Swapping side chains on a minibinder for a Myxococcia DUF4426 protein

The target is a DUF4426 domain-containing protein from Myxococcia, possibly just one domain of it.

Target sequence: MSGSWRHASSSAEAAQRQRAIEASTEALPFFVRSRARERLAERTQPPSEIRLALDRGRIEMSASGRTLSLEVGGPAIEVEGEGGRGRVQASRGPRGELIISMRGTGGRRTTTYWLSEDGRELVLDVEIAAERLPAPIRYRLTYRRT

Starting binder: MERRRRERERFLREIIEDIIEIVKEFRKYVRSKKKKKKKKDEREELEELLKMYLELKRFLNFLFYSSR

All structures and changes in binding described here are computed predictions, not measurements.

The first mutant, F64N+S66Y, is predicted to bind more tightly and becomes the working design. Both swaps sit in the binder's C-terminal tail. N64 keeps the contact with target R43 but gives up target R66. Y66 reaches target M102, where serine had no steady partner. Added nonpolar contact may help, though the two swaps cannot be separated.

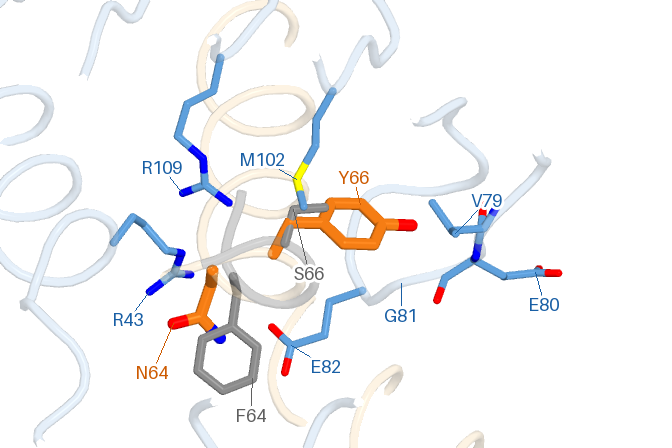
S66Y and F64N near target R43, E80 and M102, with old side chains gray, new ones orange and target residues blue. Here and below, any dashes link polar atoms that lie close in one sampled model; some don't hold up in repeat predictions, and the text doesn't count them.

With I22E+R68S, the modelled interaction gets much weaker, and no reliable pose emerges. I22, in the binder's first helix, lay against target V32 and R35, while the terminal R68 only grazed the target. Putting a charge on that nonpolar contact is a plausible cause.

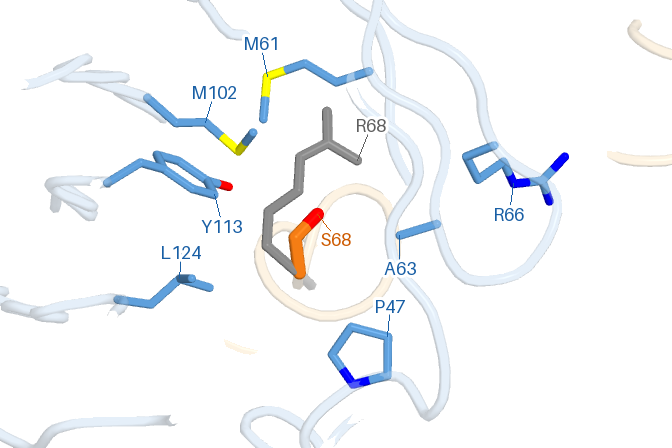
R68S with target A63, R66 and M102.

R3D+Y53W is predicted to weaken binding. D3 removes a positive charge near target R66 but finds no steady partner. In the second helix, W53 keeps tyrosine's contacts with target V32, R35 and A36 and adds R39. Binder E17 loses its salt bridge to that arginine, so the larger ring may disturb its surroundings.

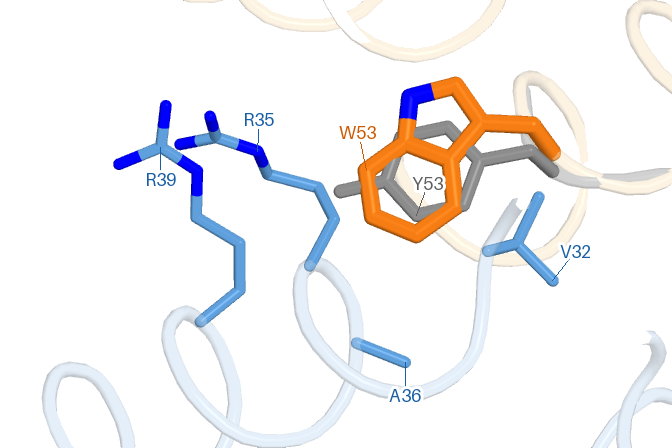
Y53W with target V32, R35, A36 and R39.

L60Y+Y65W is predicted to be deleterious too. Y60 adds target A36 to leucine's contacts with R39 and L40. W65 reaches target M102 but loses tyrosine's hydrogen bond to the E80 backbone. Binder E17, E21 and I22 all lose contacts, suggesting that the extra bulk shifts the first helix.

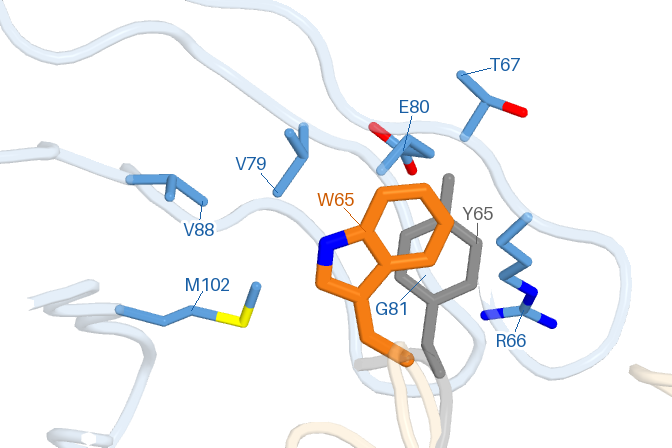
Y65W with target R66, V79, E80 and M102.

M52L+S67D is predicted to be neutral and is not kept. Methionine touched target L28, P29, V32 and R132, whereas leucine touches only P29. D67 trades a hydrogen bond to the target R43 backbone for contact with target R66. Methionine's longer reach seems dispensable here.

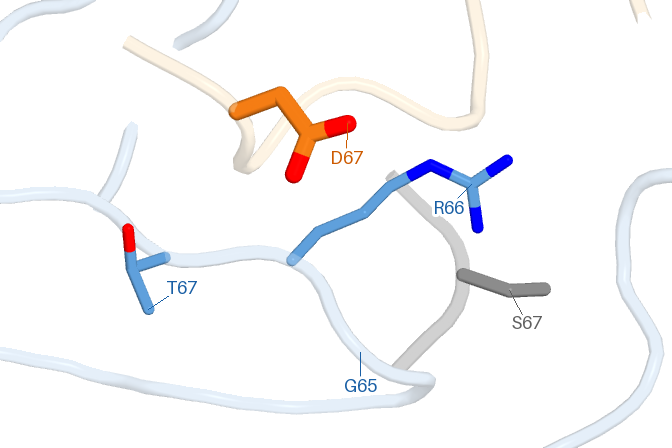
S67D with target G65, R66 and T67, the old binder overlaid on the new pose.

R58L+F62M is predicted to strengthen binding, and both swaps join the working design. R58 rested on target T105, while L58 just brushes G83. Position 62 keeps target M102 but moves from G86, R103 and G104 to G81, G83, G84 and R85. Flexible methionine may fit this glycine-rich loop better than a rigid ring. Binder N61 also switches its hydrogen bond from target R43 to E82.

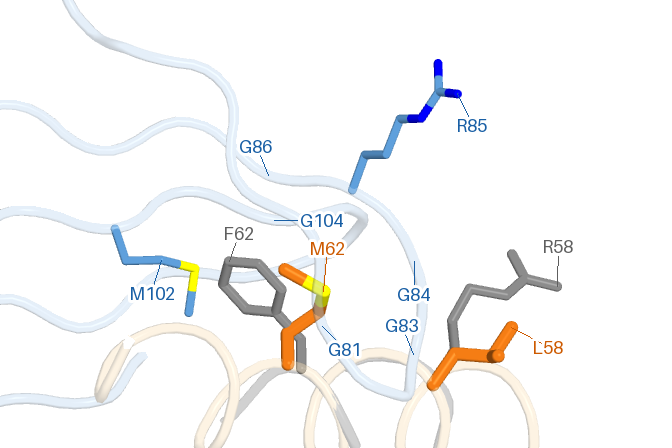
F62M and R58L with target G81, G83, G84, R85 and M102.

The modelled interaction gets weaker with N61Y+Y65N. Y61 leans on target R43 and abandons asparagine's hydrogen bond to E82, and binder R10 loses its salt bridge to the same glutamate. N65 gains hydrogen bonds to the target G81 and G84 backbone, which apparently do not compensate.

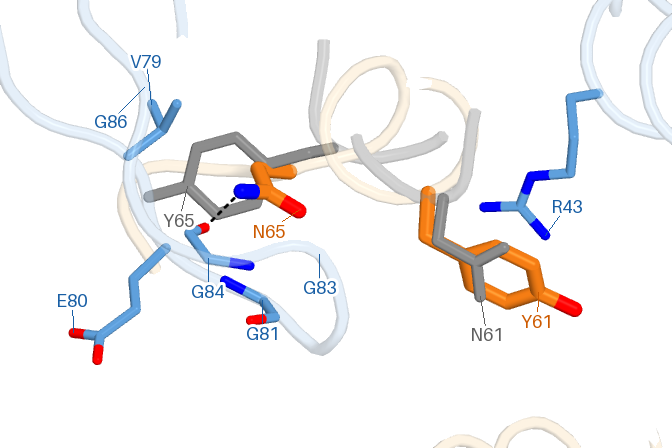
Y65N and N61Y with target R43, V79, G81 and G84.

K57E+Y66L is predicted to bind more weakly. E57 replaces repulsion from target R39 and R43 with salt bridges, and L66 touches target A63, R66 and L68, where tyrosine has no steady contact in the working design. Both look attractive locally, but binder R3 and R4 lose their links to target G65 and E80, which may offset the gains.

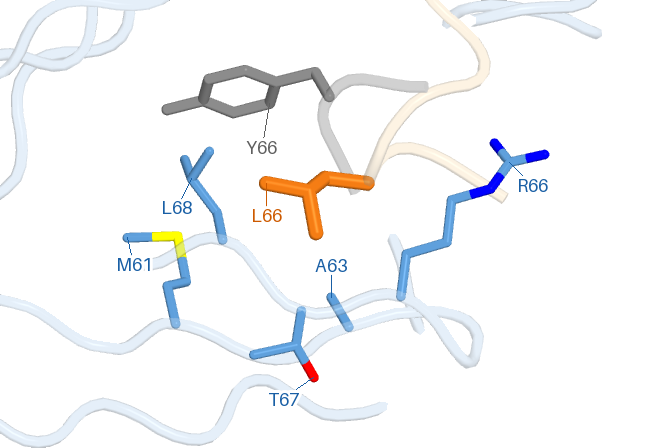
Y66L with target A63, R66 and L68, the old binder overlaid on the new pose.

E7A+R10E leaves predicted binding about the same and is set aside. Binder E7 paired with target R66 but sat near E82, while R10 paired with target E82 but sat near R43. Removing attraction and repulsion together may roughly cancel out.

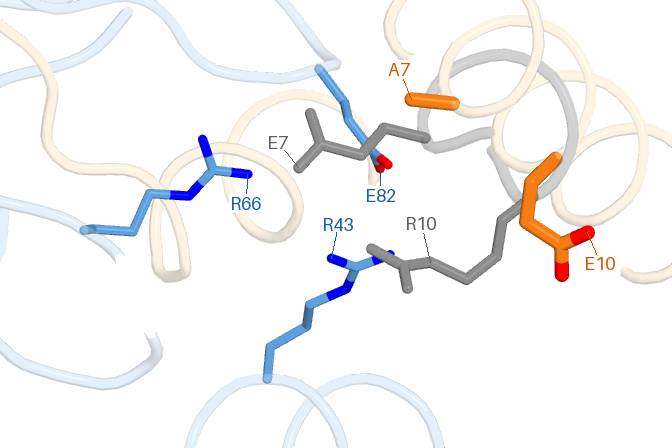
E7A and R10E with target R43, R66 and E82.

R3D+S67I is predicted to be deleterious. D3 loses arginine's hydrogen bond to the target G65 backbone, and binder R4 loses its salt bridge to target E80. Isoleucine, like serine, makes only a glancing contact. Both mutants containing R3D fare poorly, though neither isolates it.

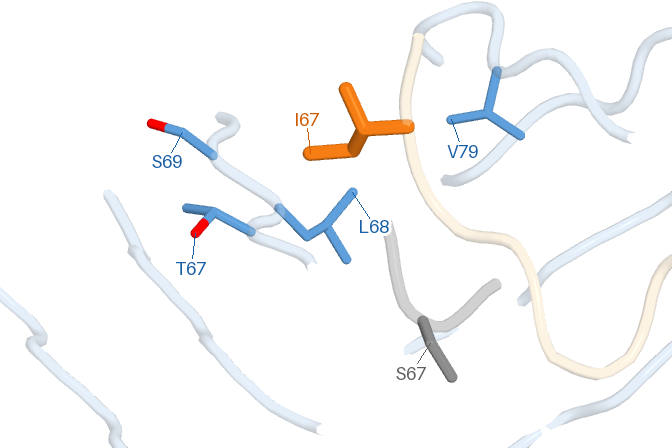
S67I with target T67, L68 and S69, the old binder overlaid on the new pose.

For M52L+L60I the modelled interaction gets stronger, so this becomes the working design. L52 again touches only target P29. I60 keeps target R39 and L40 and adds R43, so its branched shape may suit the nonpolar stems of those arginines. Since M52L earlier appeared in a neutral pair, L60I is the likelier contributor, but it is never tested alone.

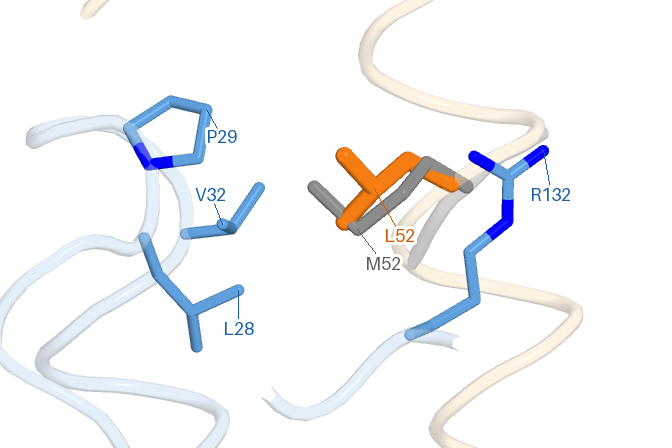
M52L with target L28, P29, V32 and R132.

F11A+N61L is predicted to be neutral and is not adopted. A11 contacts target E82, which phenylalanine only skimmed. L61 cannot make asparagine's side-chain hydrogen bond to E82, but still rests on it and keeps a backbone bond. That side-chain bond is apparently not essential.

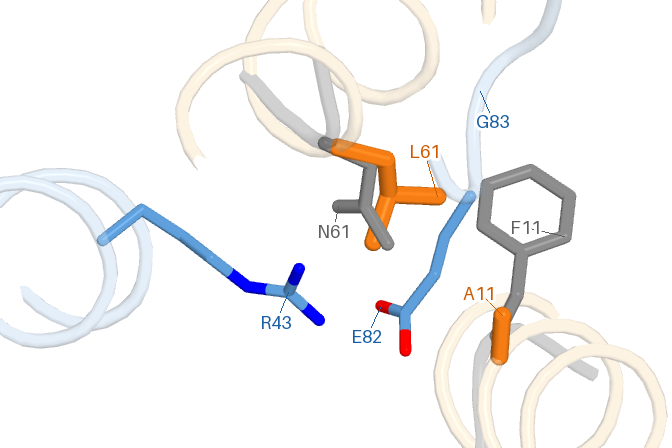
N61L and F11A with target R43, E82 and G83.

E14Q+N61L is predicted to weaken binding. Q14 exchanges a salt bridge with target R43 for a hydrogen bond to E42. This time L61 loses the backbone bonds to both target E82 and G83. Binder R4 and E17 lose salt bridges too, so the cost may be spread out.

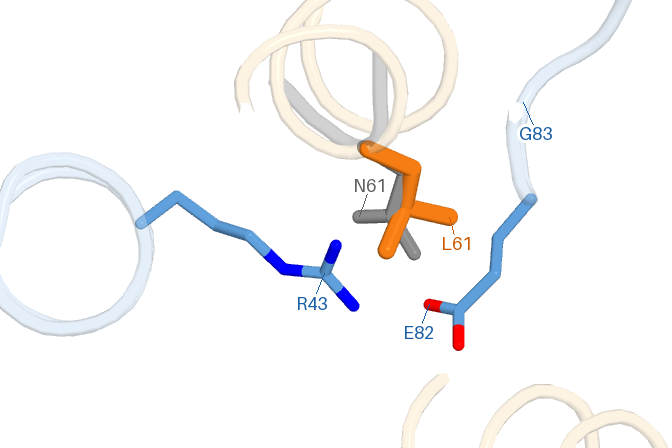
N61L with target R43, E82 and G83.

N61L+Y66P is also predicted to bind more weakly. L61 touches target E82 and G83 without hydrogen bonds. In the current working design, Y66 forms a backbone hydrogen bond with target E80, and P66 loses it. Proline lacks a backbone NH and restricts the chain, which probably suits this spot poorly.

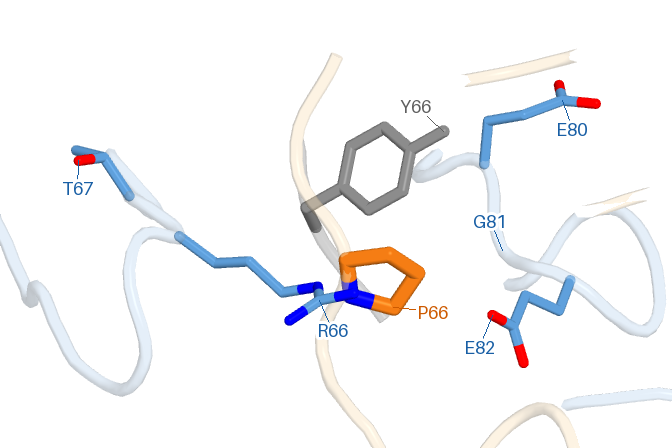
Y66P with target R66, E80 and G81.

With K24E+N61L, the modelled interaction weakens. Neither residue at binder position 24 steadily touches the target, and L61 retains a backbone bond to target E82, as it did in the neutral F11A pair. Binder E17 loses its salt bridge to target R39, but the local contacts do not explain the difference.

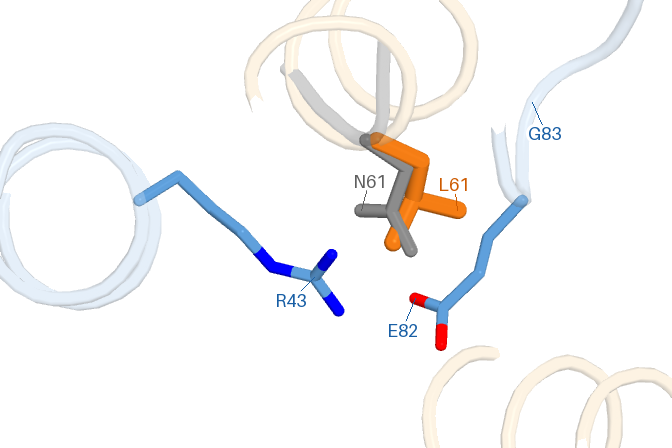
N61L with target R43, E82 and G83.

L49W+Y66H makes little difference to predicted binding, and the working design stays. W49 adds target V32 to leucine's contacts with P29 and F31, while binder L52 loses P29. H66 preserves the backbone bond to target E80, which may be why it is tolerated.

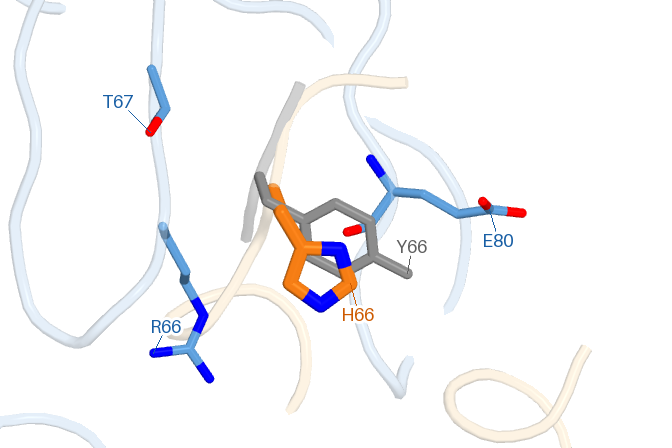
Y66H with target R66, T67 and E80.

L63E+R68W is predicted to be deleterious. L63 lay against target R43, R109 and I128, whereas glutamate hardly touches the target. W68 gives up a salt bridge to target E78 for a nonpolar site including P47, I50 and M61. The new packing apparently fails to repay those losses.

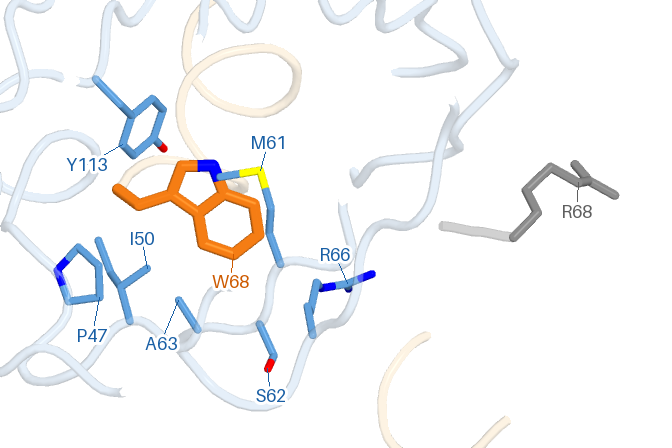
R68W with target P47, I50, M61 and A63, the old binder overlaid on the new pose.

Y29I+L49V is predicted to weaken binding. I29 keeps target F31 and adds F30, but V49 loses P29 and holds only F31. Smaller side chains may cover this hydrophobic patch less well.

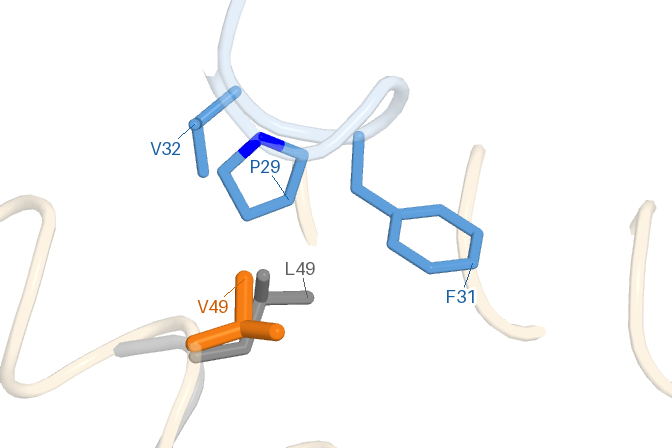
L49V with target P29, F31 and V32.

The modelled interaction gets weaker for L52E+Y53W. E52 trades packing on target P29 for a salt bridge with R132. W53 again reaches target R39, and binder K57 loses contact with it. Both Y53W mutants disturb a partner of R39, hinting at crowding.

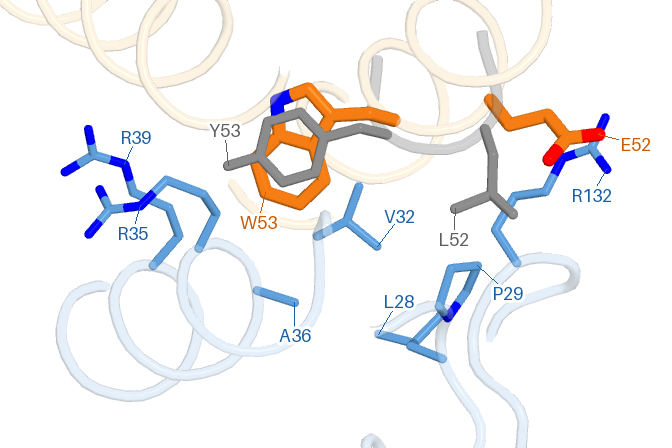
Y53W and L52E with target P29, V32, R39 and R132.

The best design overall carries M52L+R58L+L60I+F62M+F64N+S66Y. It has a confidently modelled interface and is predicted to bind much more tightly than the starting binder.

Final binder: MERRRRERERFLREIIEDIIEIVKEFRKYVRSKKKKKKKKDEREELEELLKLYLELKLFINMLNYYSR

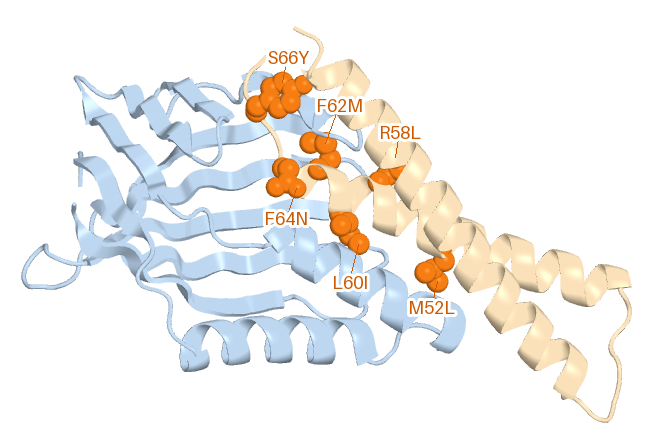
The final complex, with the target pale blue, the binder pale orange and side chains that differ from the start as orange spheres.

The predictions favor hydrophobic cover for target P29, F31 and V32, supplied by binder I22, F26, Y29, L49, L52 and Y53. Along the target's helix, they favor acidic residues at binder 14, 17 and 18 facing R35, R39 and R43, with a compact isoleucine at 60. Binder F59 and L63 supply nonpolar packing on target I128. At the target's E80 to R85 stretch, the favored arrangement is methionine at binder 62, preferably asparagine at 61, and a residue at 66 that preserves the backbone bond to E80.

The swaps to avoid are acids at binder 3, 22, 52 and 63, larger rings at 53 and 60, and proline at 66, bearing in mind that each was tested only alongside another swap. Extra salt bridges or contacts do not reliably improve predicted binding when existing ones are lost along the way.